# Side-chain edits at the interface of a minibinder with GEP4

A lysine stands out at this site on the mitochondrial phosphatidylglycerophosphatase GEP4 from saccharomyceta, placing a positive charge one helical turn from a tryptophan, beside a largely hydrophobic surface. The structures and binding outcomes described here are computed, so they are plausible estimates rather than measurements.

Target sequence: MSSFNLSATLHVFHLLTQPQNLIPALRIPTFADLPIPLSQALTTASGIRPDIRALVLDKDNCFAEPDSSVVYPAYKDHFKRLKEAYPGDKILIVSNTAGTRSMDPEFRLADALERETGLRVLRHSAKKPDPECINEIMDFFLKSPSAGVDKASQVAVVGDRILTDIAMANRMGAWGVWIEKGVVPMNTLPIRLEQAWLRKVENSGYKGVRPL

Starting minibinder of 69 residues: RKRFDFDELIANSDEDDEENAKMAKAVKSAIKLVRKLRGGDDDDDFTDAEEWLVIFLAFAAYYNWYYNQ

Co-folded model of the target and the binder:
């Protein structure tokens, strides 16, 4: 019998009342289609190019297969170019599997992922899109001089899951970049239902929120 | 305007997948609850508001399970 999770319930309720938060700022088929630099593909609410200084990358079905700690072979060149454009602590990997206390209690997955990618992996207790996870992400960037981040609108979140990655990006005031196809086409019921919900939101006339 | 077909979404899922099973149960329970609130066994199509409510209840139940893993 699972315990009640107030944060998860409040998140879904917030999406019901603010459904525009399901809408990504950018949609791309795969990780290899991620624009570099990302700012060139986006426009702020005031009509100018945003100052995107840092990235949050999801792992599973973003740049790696589920259950893998290595960059998907077809994405290796693009991953290298991305690291060159966003050096130092400008890229943070945030996974609900690698680096969470519940799914990775000894952080062996996070350690392996750091070795294979050369990037930092967040160690965290709260899963995306919990506000505490948002706080941990922003704390990482604000405390790192090499990230160069002053505020959430300088951050883009890249991931394949609407209700976690994209909803989190919108909730924190960052830019949500949705990877539509992923590495492996996933057709699970939760994924199909969240994408169907997004279509319903868009067909109802809601527009995505763009940071200032 | 295309309505949600919750029965079709459930029917097209692999029941051996644990996430599929949990979401299918959440959707079925949400449908049952919304029909009960409507006042009976009416098989009429859901209104737009009822579709939103089913979606909310299903994801609330599913993510309560998922985040307690």
């Amino acid at each position: 019998m699972s315990s009640f999770n107030l944060s998860a319930t409040l998140h879904v309720f917030h999406l019901l009342t603010q459904p525009q938060n399901l809408i990504p700022a950018l949609r791309i088929p795969t990780f290899a289609d991620l624009p570099i630099p990302l700012s060139q593909a986006l426009t702020t609410a005031s009509g100018i190019r945003p100052d995107i200084r840092a990235l949050v990358l999801d792992k599973d079905n973003c740049f790696a297969e589920p259950d893998s700690s290595v960059v998907y072979p077809a994405y290796k060149d693009h991953f290298k170019r991305l690291k060159e454009a966003y050096p130092g602590d400008k890229i943070l990997i945030v996974s609900n599997t690698a680096g969470t206390r519940s799914m990775d209690p000894e952080f062996r997955l996070a350690d392996a992922l750091e070795r294979e990618t050369g990037l930092r992996v967040l160690r965290h207790s709260a899963k995306k899109p919990d506000p505490e996870c948002i706080n941990e992400i922003m704390d990482f960037f604000l405390k790192s001089p090499s990230a160069g981040v002053d505020k959430a609108s300088q951050v883009a979140v890249v991931g394949d899951r609407i209700l976690t990655d994209i909803a989190m990006a919108n909730r924190m005031g960052a830019w949500g970049v949705w990877i539509e196809k992923g590495v492996v086409p996933m057709n699970t019921l939760p994924i199909r239902l969240e994408q169907a919900w997004l279509r319903k939101v868009e067909n109802s006339g809601y527009k995505g929120v763009r940071p200032l | 305007r295309k309505r949600f077909d919750f029965d079709e979404l459930i029917a097209n899922s692999d029941e051996d997948d644990e996430e599929n099973a949990k979401m299918a149960k959440a959707v079925k329970s949400a449908i049952k609850l919304v029909r009960k609130l409507r006042g009976g066994d009416d098989d009429d199509d859901f209104t737009d508001a009822e579709e939103w409510l089913v979606i909310f209840l299903a994801f609330a139940a599913y993510y309560n399970w998922y985040y307690n893993q």

The lysine is target Lys200. The binder's third helix meets it with acidic side chains and lays aromatic rings against target Val12, Leu16, Leu163 and Trp197. The first two binder helices approach the target stretch from Thr188 to Leu193. Each candidate is made from the running best, initially the starting design, and compared with it.

## The hydrophobic face and its borders

The first candidate carries E19D, in the binder's second helix, and is predicted to bind about as well as the running best. Glutamate and the shorter aspartate both only graze target Pro190, so the edit keeps the charge and has little contact to disturb. It is not retained.

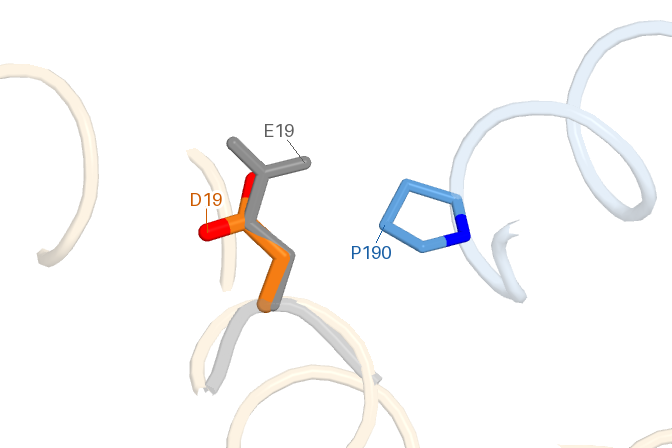
Binder edit E19D beside target Pro190, with the old side chain in gray, the new one in orange and the target in blue. Dashes in these pictures mark polar contacts in a single prediction; the text counts only contacts that most of the models share.

Together, D48G and F56D in the third helix are predicted to impair binding. Glycine removes the salt bridge from binder Asp48 to target Lys200. Binder Phe56 rests against target Val12, Phe13 and Leu16, whereas aspartate keeps only Leu16 and brings a charge to a nonpolar patch. Binder Phe59 also loses target Val12, and binder Asn64 its hydrogen bond to target Thr9. Either edit could be responsible, and both are dropped.

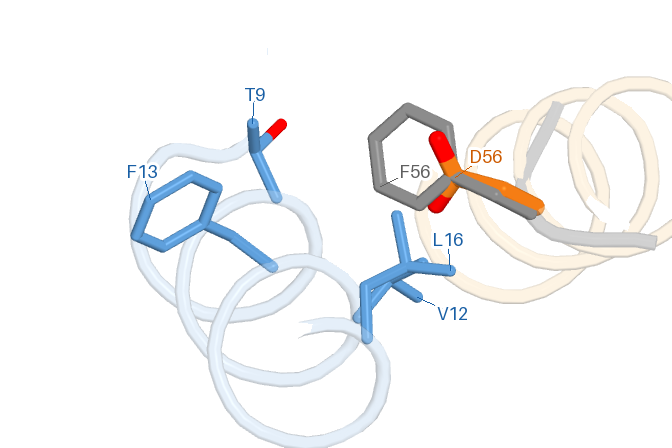
Binder edit F56D with target Thr9, Val12, Phe13 and Leu16.

N12S, in the loop after the first helix, comes out level in the prediction. A backbone hydrogen bond links binder Asn12 with target Arg192, and serine also hydrogen-bonds to that arginine. Either small polar residue appears to serve, and Asn12 stays.

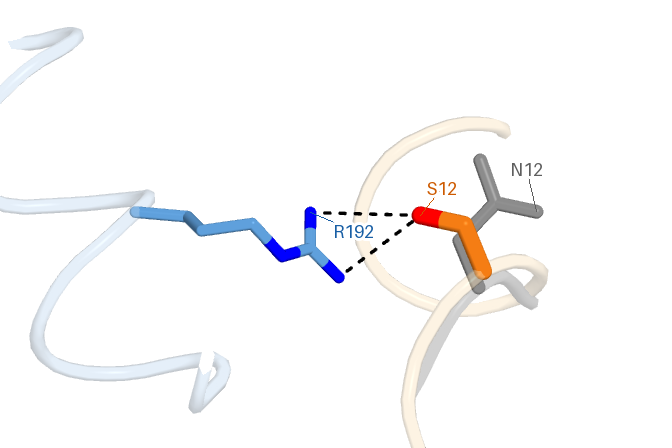
Binder edit N12S next to target Arg192.

A candidate combining S29K in the second helix with W52S in the third is expected to be neither a stronger nor a weaker binder. Binder position 29 has no lasting target contact in either form. Binder Trp52 spreads over target Leu16, Pro19, Trp197, Lys200 and Val201, while serine merely brushes Leu16 and Lys200. The contacts do not explain why so much packing can go at no evident cost. Neither edit is kept.

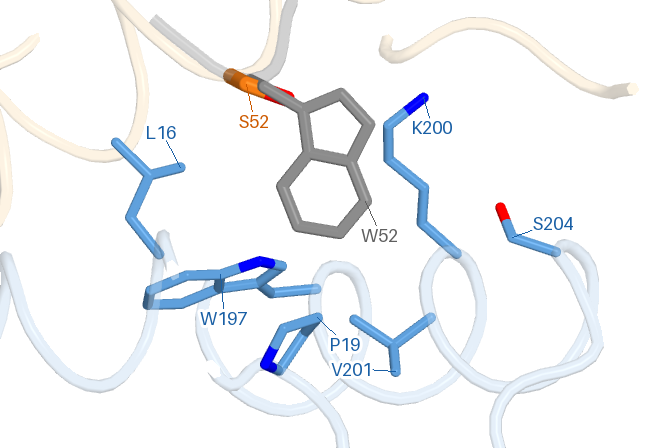
Binder edit W52S among target Leu16, Pro19, Trp197, Lys200 and Val201.

## Along the third helix

R1P at the binder's N terminus, paired with N64G in the third helix, leaves predicted binding essentially unchanged. Proline removes a positive charge near target Lys200. Glycine gives up the hydrogen bonds from binder Asn64 to target Thr9 and the backbone of target Asn5, although binder Asn68 gains one to Asn5. The gains and losses may offset each other, or each may be small. The running best stands.

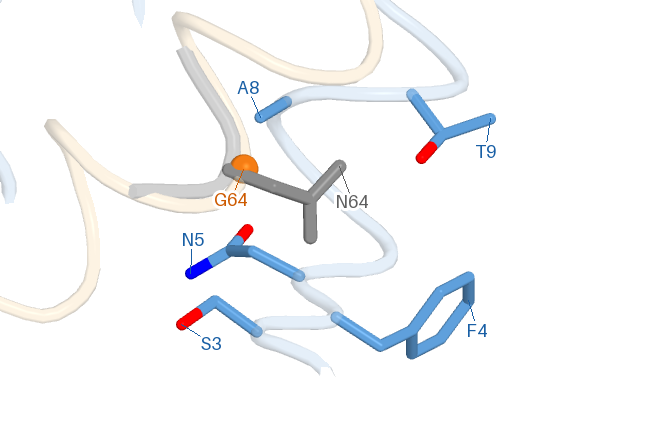
Binder edit N64G with target Ser3, Asn5, Ala8 and Thr9.

With D48I and I55Q, both in the third helix, the candidate comes out behind in the prediction. Isoleucine at binder position 48 cannot form the salt bridge to target Lys200, and polar glutamine hardly reaches target Trp197, against which binder Ile55 sits. A new contact between binder Leu9 and target Leu193 apparently does not compensate. The two losses cannot be separated, and the pair is discarded.

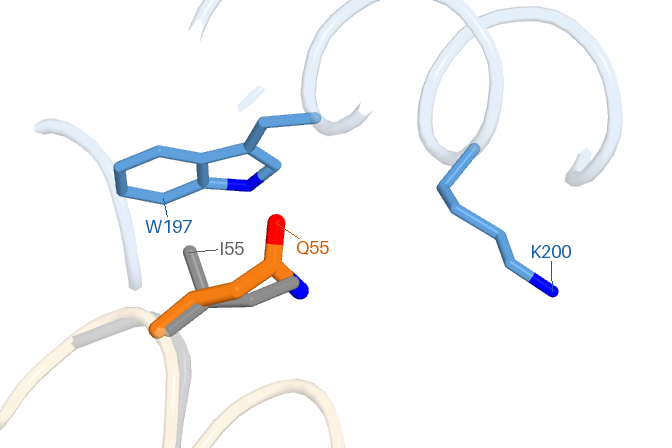
Binder edit I55Q near target Trp197 and Lys200.

The single edit Y63R, farther along that helix, is expected to give a weaker binder. Binder Tyr63 lies against target Leu163 and Thr164, whereas arginine makes only glancing contact with target Ala8, Val12, Lys128, Pro129 and Thr164. Binder Asn64 loses its hydrogen bond to target Thr9, and binder Tyr67 loses target Pro129. A flexible, charged chain probably fills this partly nonpolar space less well than a ring. Tyr63 stays.

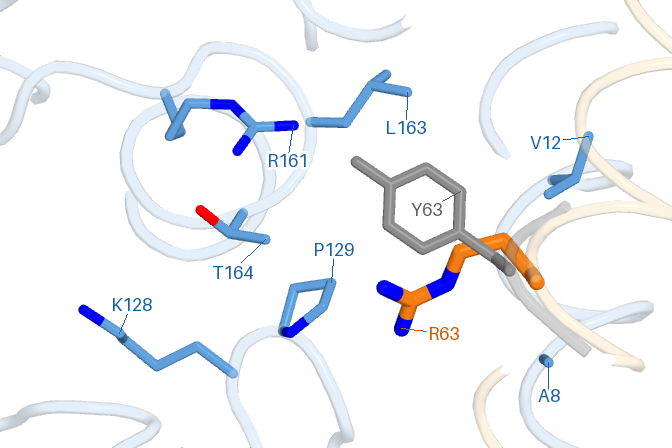
Binder edit Y63R among target Ala8, Val12, Lys128, Pro129, Leu163 and Thr164.

The third-helix pair I55M and Y67F is predicted to bind much like the running best. Methionine keeps the contact with target Trp197 and adds Leu193, which binder Phe6 now also meets. Phenylalanine preserves the contacts of binder Tyr67 with target Asn5, Ala8, Lys127, Lys128 and Pro129, suggesting that the hydroxyl adds little. These conservative edits are not carried forward.

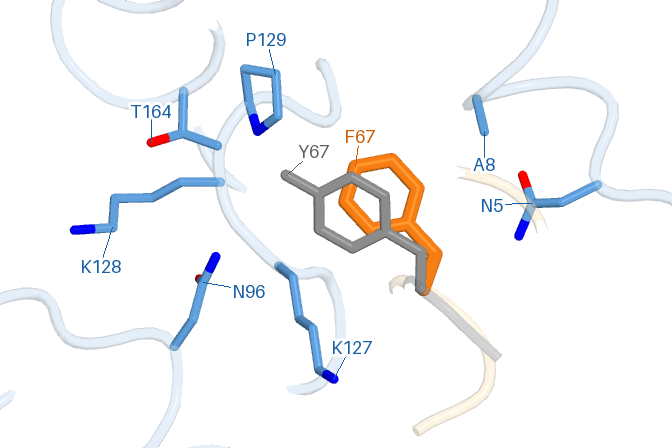
Binder edit Y67F with target Asn5, Ala8, Lys127, Lys128 and Pro129.

## Target Thr188 to Lys200

N20Y, in the second helix, is predicted to bind worse. Binder Asn20 nestles against target Thr188 and Leu189 and hydrogen-bonds to the Leu189 backbone, where a target helix begins. Tyrosine keeps only the packing with Leu189, while binder Trp52 and Tyr67 lose target Pro19 and Pro129, respectively. The ring is probably too bulky to place a polar group at that backbone, and the edit is dropped.

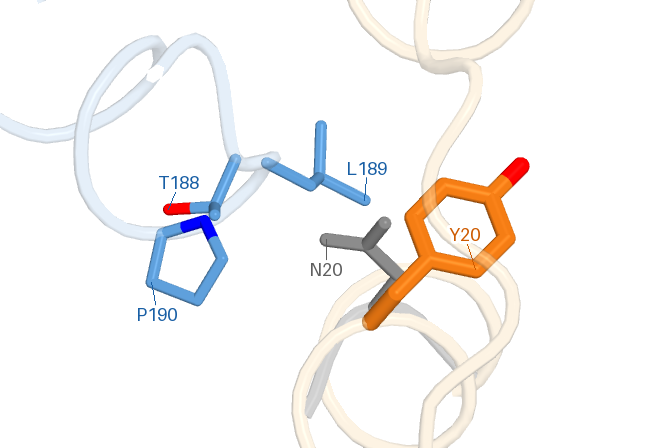
Binder edit N20Y beside target Thr188, Leu189 and Pro190.

N20D at the same position, together with W52A in the third helix, comes out even in the prediction. Aspartate, close to asparagine in shape, keeps the contacts with target Thr188 and Leu189, including the backbone hydrogen bond. Alanine reduces the broad footprint of binder Trp52 to a light touch on target Leu16, while binder Leu9 gains target Leu189 and binder Phe56 gains target Thr9. The tryptophan again seems dispensable, but neither edit is adopted.

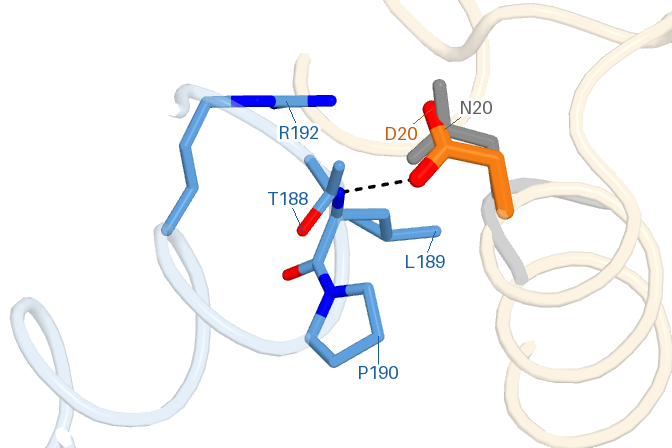
Binder edit N20D with target Thr188, Leu189, Pro190 and Arg192.

The candidate bearing E51I and I55V in the third helix is expected to be a weaker binder. Isoleucine abolishes the salt bridge from binder Glu51 to target Lys200, valine still reaches target Trp197, and binder Trp52 loses target Pro19. The missing charge pair is a plausible cause, although the smaller side chain at binder position 55 may contribute. Both edits are set aside.

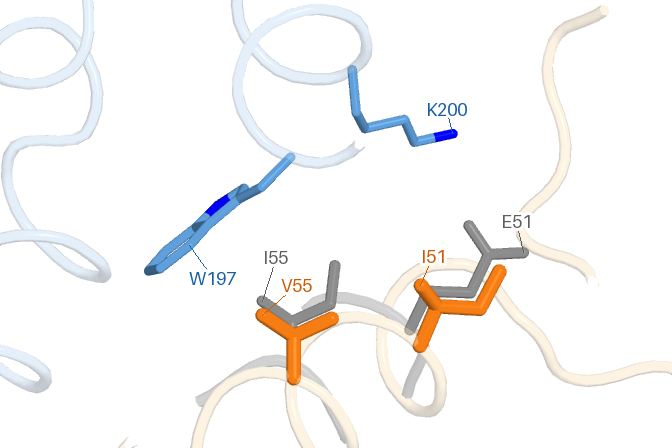
Binder edits I55V and E51I near target Trp197 and Lys200.

Combining N20L in the second helix with N68I at the end of the third is predicted to impair binding severely. In the running best, these asparagines hydrogen-bond to target Leu189 and Ser3, respectively, and hydrocarbon side chains cannot make such bonds. The edited binder cannot be placed reliably on the target, however, so its contacts are unknown and neither edit can be singled out. The candidate is rejected.

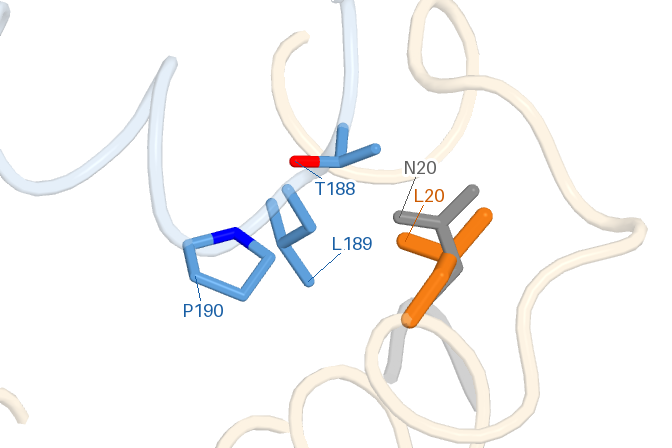
Binder edit N20L with target Thr188, Leu189 and Pro190.

## The binder's N terminus and first helix

R1Q, at the start of the binder, makes no appreciable difference to predicted binding. Glutamine removes the like charge near target Lys200 and just skims target Asn203. As with the earlier proline, relieving this apparent repulsion seems to matter little, perhaps because a chain end can move freely. Arg1 remains.

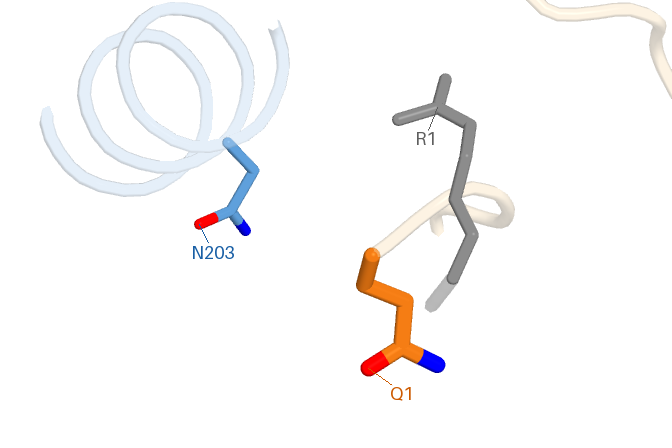
Binder edit R1Q near target Asn203, with the old binder laid onto the new pose.

L9F, in the first helix, is predicted to improve binding. Binder Leu9 leans on target Arg192 and shares a backbone hydrogen bond with it. Phenylalanine preserves these interactions and extends to target Leu189 and Leu193, so the larger ring likely covers nonpolar surface that leucine leaves open. Elsewhere, binder Ile55 gains contact with target Lys200 as binder Phe4 loses it. This candidate becomes the running best.

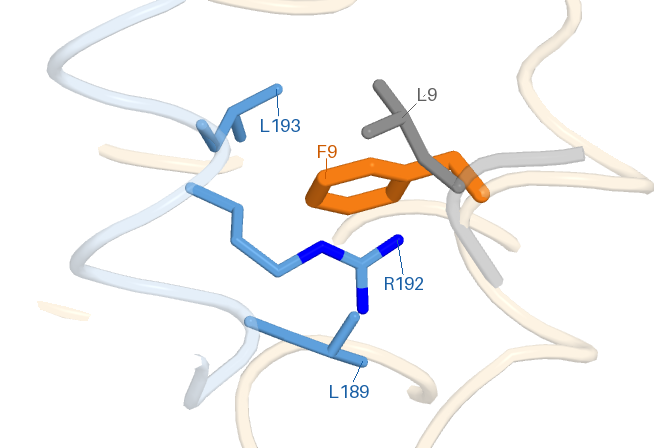
Binder edit L9F against target Leu189, Arg192 and Leu193.

## The ends and centre of the third helix

D48E and N68D, at opposite ends of the third helix, come out ahead of the new running best in the prediction. The longer glutamate keeps the salt bridge to target Lys200, and binder Glu51 now also lies against that lysine. Binder Asp68 loses the asparagine's hydrogen bond to the target Ser3 backbone and only brushes Ser2 and Ser3. Binder Trp52 trades target Trp197 for Leu16, and binder Tyr63 loses target Val12. A better fit around the lysine may explain the gain, but neither edit is tested alone. Both join L9F in the running best.

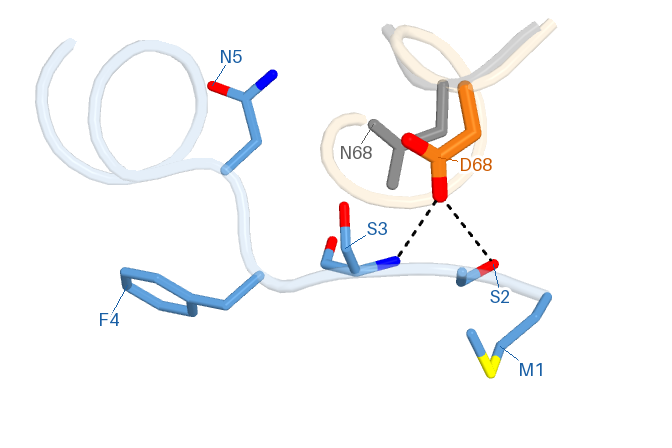
Binder edit N68D beside target residues Met1 to Asn5.

With F59K, in the middle of the helix, the candidate is expected to be a far weaker binder. Binder Phe59 sits among target Val12, Leu163, Leu193, Glu194 and Trp197, and lysine reaches all of these except Val12. Neighbouring contacts shift too, with binder Phe4 leaving target Leu193 and binder Glu51 no longer lying against target Lys200. Burying a charge in place of a ring in this mostly hydrophobic pocket is probably costly, even with Glu194 nearby. Phe59 is retained.

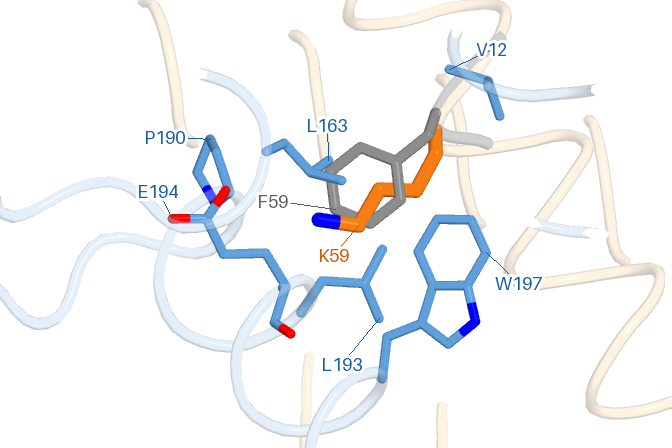
Binder edit F59K among target Val12, Leu163, Leu193, Glu194 and Trp197.

A candidate with E19T in the second helix and E48D in the third is predicted to bind worse. Threonine, like binder Glu19, only grazes target Thr188 and Pro190. Aspartate still forms the salt bridge to target Lys200, but binder Glu51 loses its packing against that lysine, while binder Tyr63 regains target Val12. This mirrors the changes seen with D48E and suggests that the longer acid fits better, although an effect of E19T cannot be excluded. Neither edit is kept.

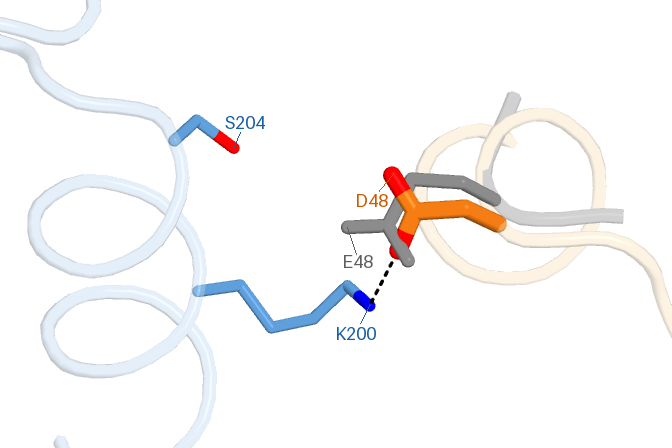
Binder edit E48D with target Lys200 and Ser204.

## The interface as a whole

The overall best design carries L9F, D48E and N68D. It is predicted to bind far better than the starting design, and its interface is modelled with confidence.

Final sequence: RKRFDFDEFIANSDEDDEENAKMAKAVKSAIKLVRKLRGGDDDDDFTEAEEWLVIFLAFAAYYNWYYDQ

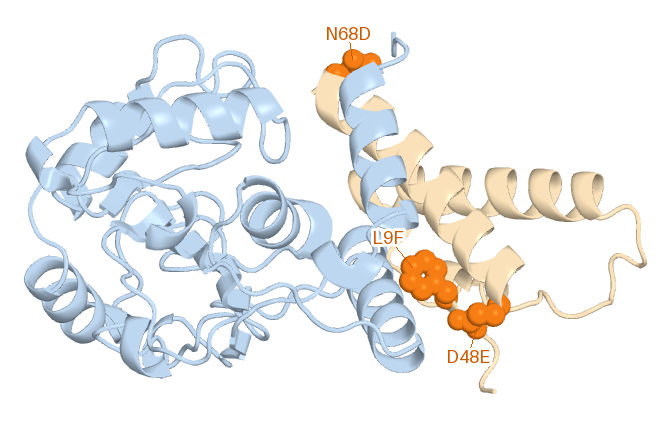
The whole final complex, with the target in pale blue, the binder in pale orange and the side chains that differ from the start as orange spheres.

The predictions favor a binder that covers the target's hydrophobic face with aromatic side chains. Single edits give the clearest support to binder Phe9 over target Leu189, Arg192 and Leu193, binder Phe59 in the pocket bounded by target Val12 and Trp197, and binder Tyr63 against target Leu163 and Thr164. Paired edits suggest keeping binder Phe56 and a sizeable nonpolar residue, isoleucine or methionine, at position 55.

Around this core, the predictions favor acids at binder positions 48 and 51 facing target Lys200, probably with glutamate at 48. They also favor a short hydrogen-bonding residue, asparagine or aspartate, at binder position 20 beside the target Leu189 backbone. Binder positions 1, 12, 52 and 64 appear tolerant of the edits tried. The changes to avoid are charges in place of the core rings, bulky or nonpolar residues at binder position 20, and removal of the acids that meet target Lys200.